Client: The target is a cysteine-rich secretory protein family protein from Hydrotalea.

Target sequence: MVVTALIANGCKPGSNLHDAPVAKYAKMERDVLYYINDYRTSKGLQPLQWSNAIYPLASEHSVDMAEHKVAFGHDGFDARFNAIKNKLGYLRGAAENVALGHLDAKAVVKGWLNSPGHKKNIEGNYNLTAIGIAQGNDGNLYFTQIFINKPSN

Starting binder: SGLEPLPLARFEGMTKKEALKLLEEVKKNFLSVAKKQPTEEARKKMKEKTIESAEEAKKQIEALFDNGGNAEELQDAFLDMPMSIV

Backbone model:
């Protein structure tokens, strides 16, 4: 059943044209979502759903920050939002959280929840998300989570 | 790249001296990242935020050891640094 996921990934510009490898941080990306949704459901909020339309944008931003091609932060977020909108159609809203450090999934979510601005994004009226993680040659992990409100129908 | 991850278990039983040494290592790591930012504005911003966040973390660490605190509170002092830089 790997072939279906590879076909979706193989169409991406600059992507590997062969069988796409499992992302190095795929487990940690899923674990971040787990802790985000554990928090959201504890507050009576609906869990966020993983979006393969969002994931490349989050992953690419983390890689770009880890390679120091863009500053640590949110530069280029409007372009990422527009790219997601081109894939999904009308979007009601979006947000982005970033982090860097020697963090595991539980630690990064704890750190975001301790930050009022990041916590506000985690509690926001969103339904779709993805998390991209990249390691720099400096040994740090770089995290990007993008949140999207895609209205149903 | 010698820093280990910062899970809660790492902070259990940590002495004040060990915590302050770790803080200095984390600070040096972020100062090194700051030097690599792609623009002068980004380099200056990250450097200033790193210094400010490290001083705040130091005060939190010292207060925790002076007044009693637990490993979760100690971990939080370090986790606020990665968030404060943004």
């Amino acid at each position: 059943m790997v072939v279906t996921a590879l076909i979706a990934n193989g169409c991406k510009p600059g992507s590997n044209l062969h069988d796409a490898p499992v992302a190095k941080y795929a487990k940690m990306e899923r674990d971040v979502l787990y802790y985000i949704n554990d928090y959201r459901t504890s507050k009576g909020l609906q869990p966020l759903q993983w979006s393969n339309a969002i994931y490349p944008l989050a992953s690419e931003h983390s890689v770009d920050m880890a390679e120091h091609k863009v500053a640590f932060g949110h530069d280029g977020f409007d372009a990422r939002f527009n790219a997601i909108k081109n894939k999904l159609g009308y979007l009601r809203g979006a947000a982005e959280n970033v982090a860097l450090g020697h963090l595991d999934a539980k630690a990064v979510v704890k750190g975001w929840l301790n930050s009022p601005g990041h916590k506000k994004n985690i509690e926001g009226n969103y339904n779709l998300t993805a998390i991209g993680i990249a390691q720099g040659n400096d040994g740090n992990l770089y995290f990007t989570q993008i949140f999207i409100n895609k209205p149903s129908n | 790249s010698g820093l280990e991850p910062l899970p809660l278990a790492r902070f259990e039983g940590m002495t004040k001296k060990e915590a302050l040494k770790l803080l200095e290592e984390v600070k040096k790591n972020f100062l090194s990242v700051a030097k690599k930012q792609p623009t002068e504005e980004a380099r200056k911003k990250m450097k200033e935020k790193t210094i400010e966040s490290a001083e705040e973390a130091k005060k939190q660490i010292e207060a925790l050891f002076d007044n009693g605190g637990n490993a979760e509170e100690l971990q939080d002092a370090f986790l606020d640094m990665p968030m404060s830089i943004v």

Consultant: All structures and outcomes here are computed, not measured by experiment.

Client: In the first trial, does Pro5→His help or hurt?

Consultant: Neither, by prediction. This binder loop position trades a glancing contact with the target's His102 for packing against its Asp104, to no evident benefit. The starting design remains the baseline.

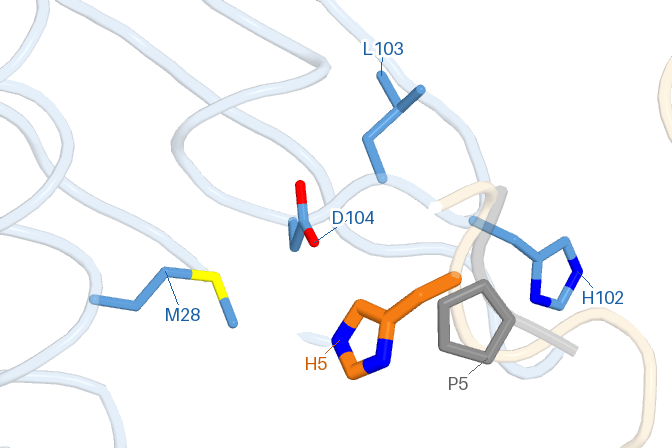
Pro5→His near target His102, Leu103 and Asp104, with the old side chain gray, the new one orange and target residues blue. Throughout, dashed lines are the polar contacts of just the one model drawn; the description keeps to bonds found in a majority of the models.

Client: Does Leu79→Met undermine what the baseline does well?

Consultant: Yes, predicted binding weakens. Leu79, in the binder's third helix, packs against target Ala107, Lys110 and Gly111, whereas methionine only grazes the area. The binder's Glu72 also loses its backbone hydrogen bond to Lys110. Branched leucine probably fits these small helical residues better than a flexible chain does.

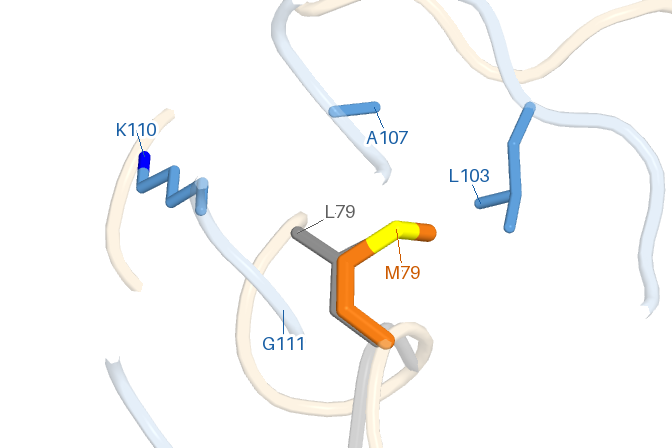
Leu79→Met beside target Ala107, Lys110 and Gly111.

Client: Would Leu3→Phe + Glu72→Arg bind more weakly or more strongly?

Consultant: Probably neither; the predictions are roughly equal. In the binder's opening loop, phenylalanine keeps leucine's packing and backbone hydrogen bond with target His102. In the third helix, arginine gives up a backbone hydrogen bond to target Lys110 and puts a like charge nearby, yet the pair is tolerated.

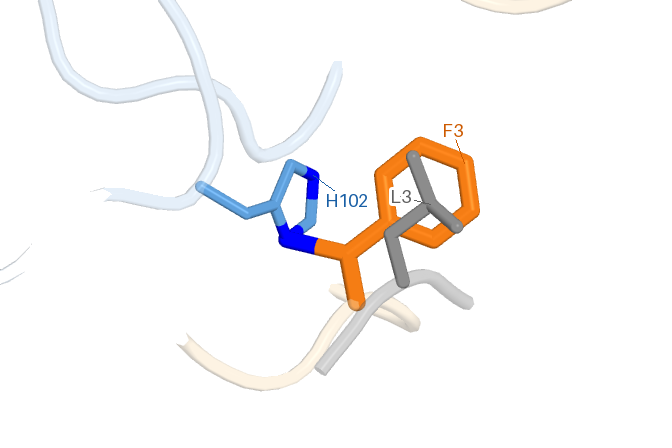
Leu3→Phe beside target His102.

Client: Describe how Phe30→Tyr + Asp80→Asn binds compared with the baseline.

Consultant: It is predicted to bind more tightly and becomes the baseline. Tyr30, in the binder's first helix, keeps the packing on target Leu100 and Gly101 and adds a hydrogen bond to Leu100's backbone. Binder position 80 loses its charge but still only brushes target Asn114. Neither substitution can take the credit alone.

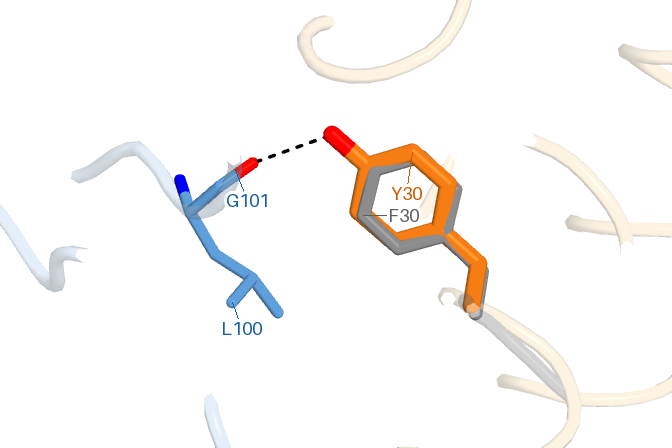
Phe30→Tyr against target Leu100 and Gly101.

Client: Is Val33→Ser + Met83→Thr better, worse or the same?

Consultant: Far worse, as modelled. In the first helix, serine swaps valine's packing on target Leu100 for hydrogen bonds to Asp138 and Asn140. In the third, threonine loses methionine's packing on target Gly111, Trp112 and Ser115. The new polar contacts apparently cannot repay the lost hydrophobic contact.

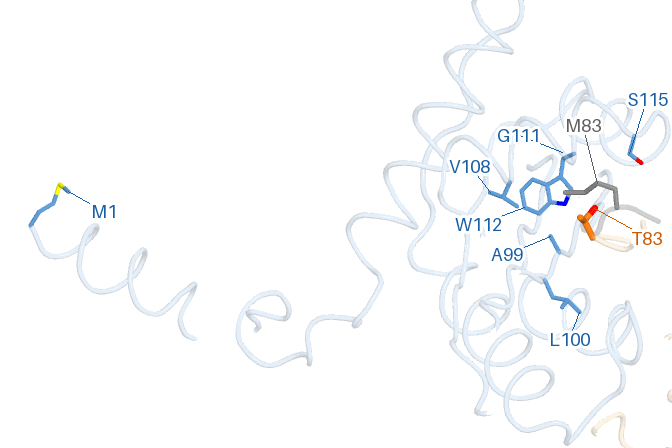
Met83→Thr near target Gly111, Trp112 and Ser115.

Client: Does Met83→Thr + Ile85→Leu help or hurt?

Consultant: Neither, in the prediction, so the baseline stays. Here threonine retains contact with target Gly111 and Trp112, and leucine packs on target Phe72, which isoleucine only skimmed. That casts suspicion on Ser33 in the previous trial, though Leu85 could be compensating.

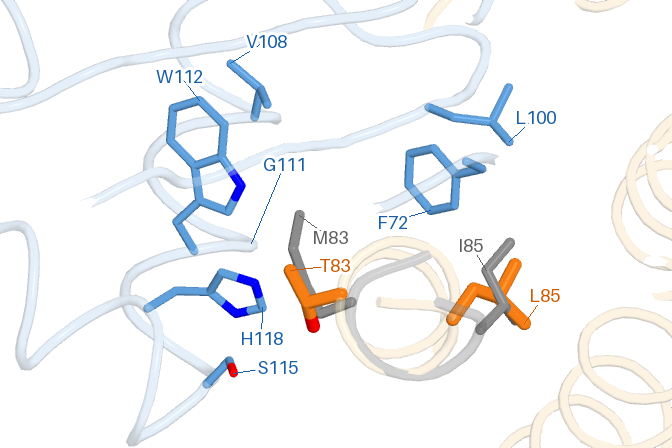
Met83→Thr + Ile85→Leu near target Phe72, Gly111 and Trp112.

Client: Does Leu6→Val undermine the baseline?

Consultant: No, it is expected to keep pace. Both side chains make only slight contact with target His102 and Ala107, suggesting that this loop position depends little on leucine's length.

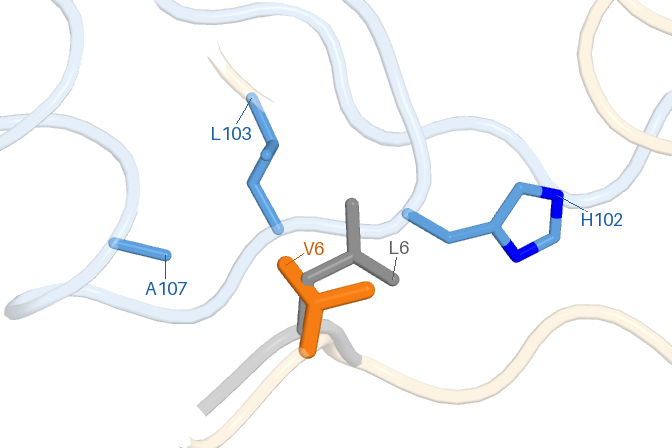
Leu6→Val near target His102 and Ala107.

Client: Would Leu6→Glu + Met46→Tyr bind more weakly or more strongly?

Consultant: More weakly, the prediction says. Glu6 makes a backbone-to-backbone hydrogen bond with target His102. Tyr46, in the second helix, packs on target Phe72 as methionine did and adds a hydrogen bond to its backbone. These contacts don't explain the decline.

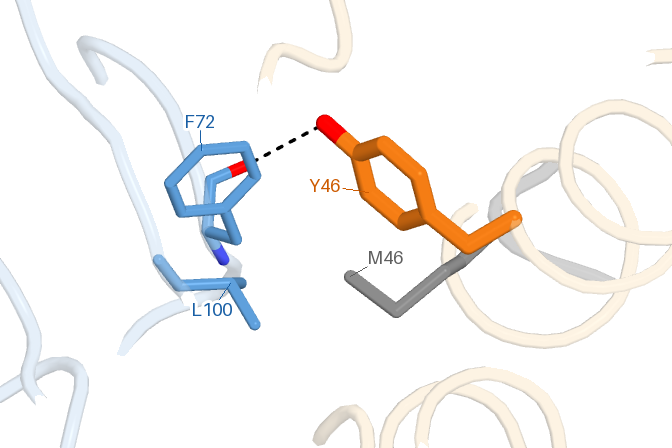
Met46→Tyr near target Phe72 and Leu100.

Client: How does Asn29→Thr + Tyr30→Phe compare?

Consultant: Its predicted binding is weaker. The binder's first helix loses hydrogen bonds from Asn29 to target Asn140 and from Tyr30 to the backbone of target Leu100, although the ring still packs. Either loss could matter.

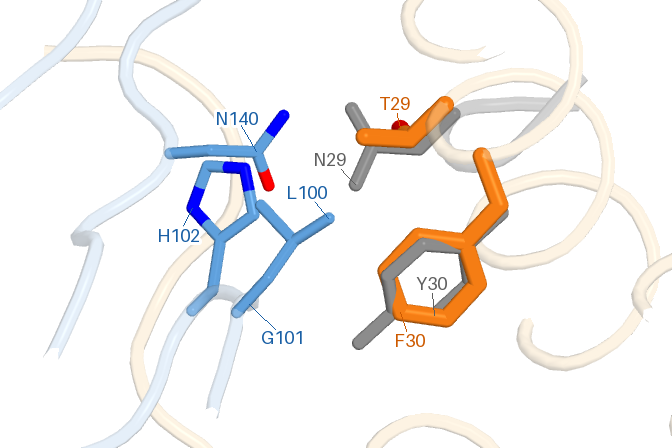
Asn29→Thr + Tyr30→Phe near target Leu100, Gly101 and Asn140.

Client: Is Val33→Gln + Pro38→Phe better, worse or the same?

Consultant: Far worse by prediction, with no reliable bound arrangement. Val33 packed on target Leu100, and Pro38, in a binder loop, on target Val70 and Ala71. Larger residues may not fit there, but the new contacts are unknown.

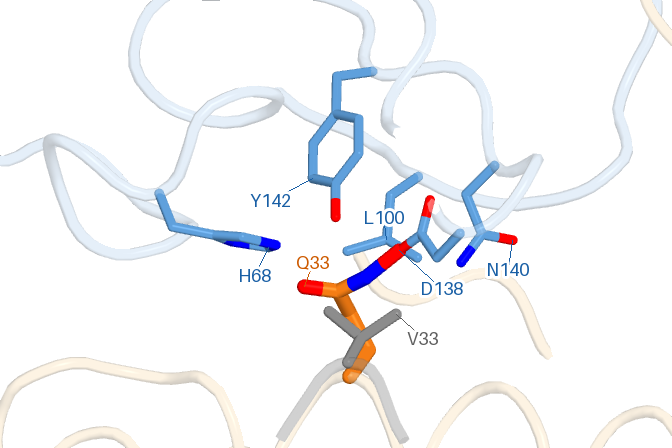
Val33→Gln near target Leu100, Asp138 and Asn140.

Client: Does Gln37→Lys + Asp76→Glu help or hurt?

Consultant: It is predicted to hurt badly, and the binder's placement becomes uncertain. Gln37, in a loop, hydrogen-bonded to the backbone of target Phe72. Asp76, in the third helix, formed a salt bridge with target Lys110 and a hydrogen bond with Asn114. Glutamate keeps the charge but reaches farther, so geometry may matter, though Lys37 could equally be responsible.

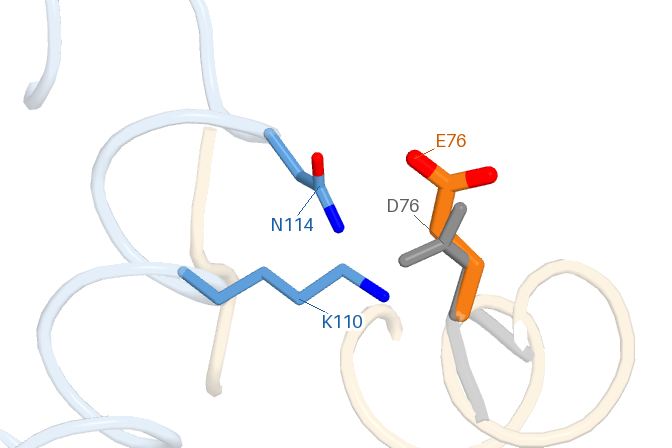
Asp76→Glu near target Lys110 and Asn114, with the variant laid onto the earlier design's pose.

Client: Does Val33→Arg undermine the baseline?

Consultant: Yes, severely in the prediction, which yields no trustworthy complex. This substitution comes alone, so position 33 itself is sensitive. Together with the serine and glutamine variants, it suggests that target Leu100 wants a compact, nonpolar partner.

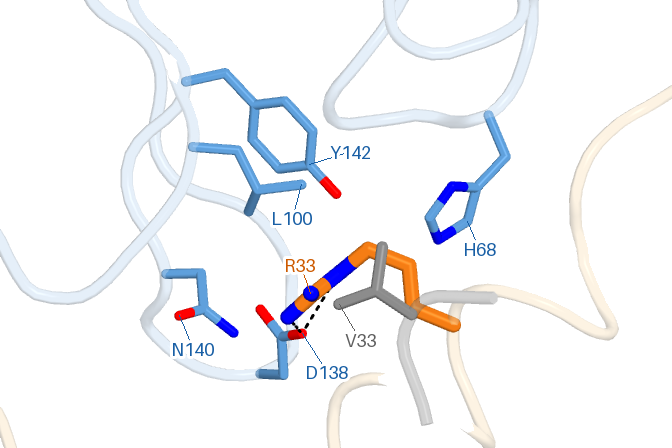
Val33→Arg near target His68, Leu100 and Tyr142.

Client: Would Asn29→Leu + Met83→Tyr bind more weakly or more strongly?

Consultant: Much more weakly, as modelled. Leucine replaces the hydrogen bond to target Asn140 with packing. Tyrosine leaves target Gly111, Trp112 and Ser115 for Leu100 and Leu103, while binder Val86 loses target Phe72 and Val98. The bulky ring may displace the binder's tail, but its effect isn't isolated.

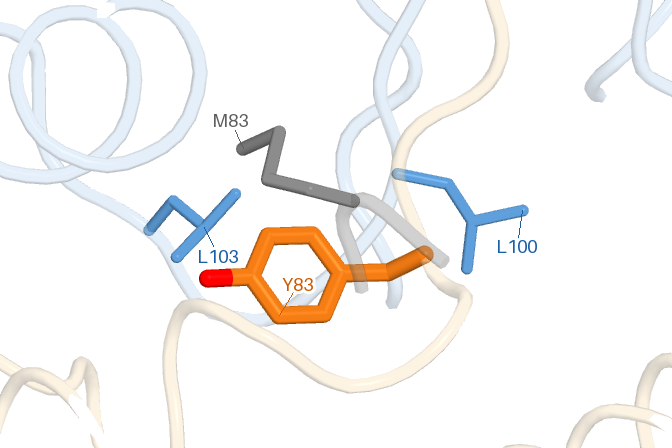
Met83→Tyr near target Leu100 and Leu103, with the old binder laid onto the new pose.

Client: Describe how Pro38→Ile + Lys45→Leu compares.

Consultant: It is expected to bind far more weakly. Isoleucine keeps proline's contacts with target Val70 and Ala71 and adds Lys69, while binder position 45 has no consistent target contact either way. Binder Val86 again loses its packing. Proline's rigidity may help shape the loop, but that is an inference.

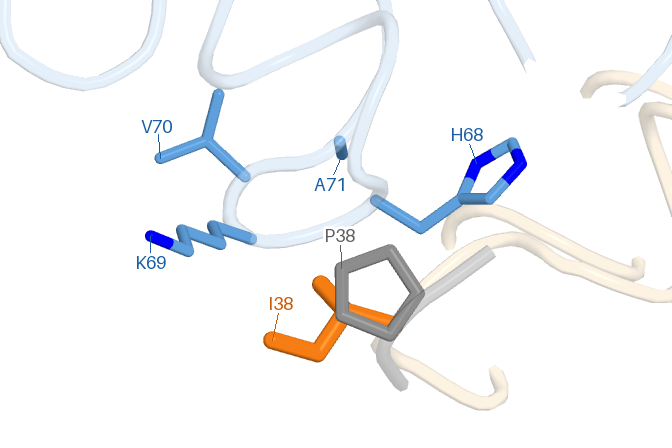
Pro38→Ile beside target Lys69, Val70 and Ala71.

Client: Is Pro82→Ile better, worse or the same?

Consultant: Better by prediction, and it becomes the baseline. Proline only grazed target Leu100, whereas isoleucine packs on target Leu103. Nearby, binder Leu79 gains packing on target Gly111 and Met83 on Val108, though some contacts elsewhere lapse. Added hydrophobic contact is a plausible reason, and removing proline may also steady the third helix.

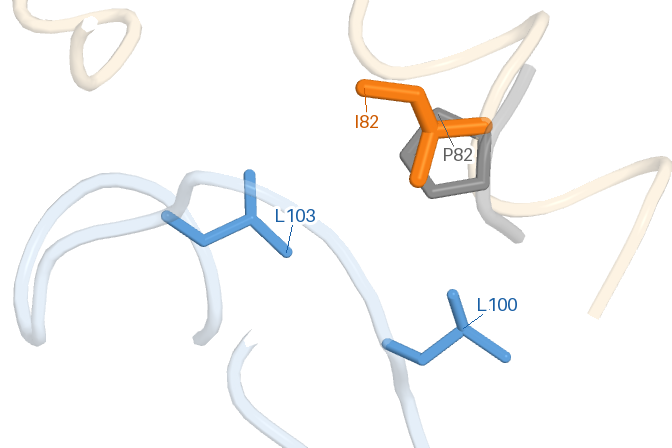
Pro82→Ile near target Leu100 and Leu103.

Client: Does Tyr30→Phe alone help or hurt?

Consultant: Neither, by prediction, so Tyr30 stays. The hydrogen bond to target Leu100's backbone goes, but the ring still packs. The hydroxyl seems dispensable here, which cautions against crediting it for the earlier gain and points toward Asn29→Thr in the earlier decline.

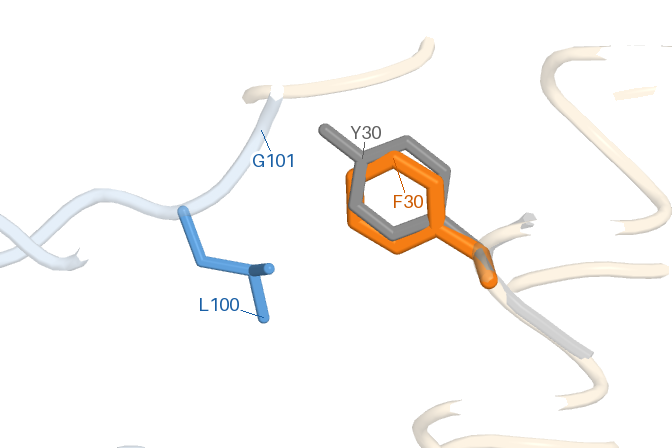
Tyr30→Phe near target Leu100 and Gly101.

Client: Which design is best overall?

Consultant: The one carrying Phe30→Tyr + Asp80→Asn + Pro82→Ile. Its predicted binding is far better than the start's, with a confidently modelled interface in which binder Asn80 now hydrogen-bonds to target Asn114.

Final sequence: SGLEPLPLARFEGMTKKEALKLLEEVKKNYLSVAKKQPTEEARKKMKEKTIESAEEAKKQIEALFDNGGNAEELQDAFLNMIMSIV

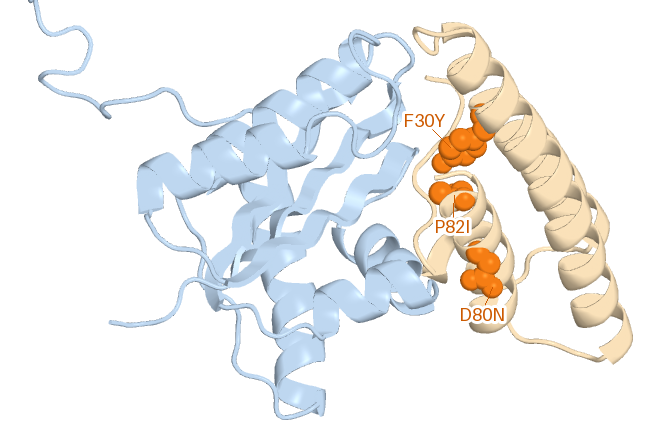
The final complex, with the target pale blue, the binder pale orange and side chains that differ from the start as orange spheres.

Client: What does this target want from a binder?

Consultant: The predictions favor hydrophobic packing supported by well-placed polar groups. That means an aromatic ring at binder position 30 and compact Val33 against target Leu100, Leu79 against target Lys110 and Gly111, and Ile82 against target Leu103. Met83 suits target Gly111 and Trp112, though threonine is tolerated alongside Leu85.

On evidence from paired substitutions, they also favor keeping binder Asn29 for target Asn140, Gln37 for the target's Phe72 backbone, Pro38 for target Val70 and Ala71, and Asp76 for target Lys110 and Asn114. The binder's opening loop is more forgiving. Avoid polar or charged residues at binder position 33 and methionine at 79, be wary of a bulky ring at 83, and never assume that an extra hydrogen bond means a better design.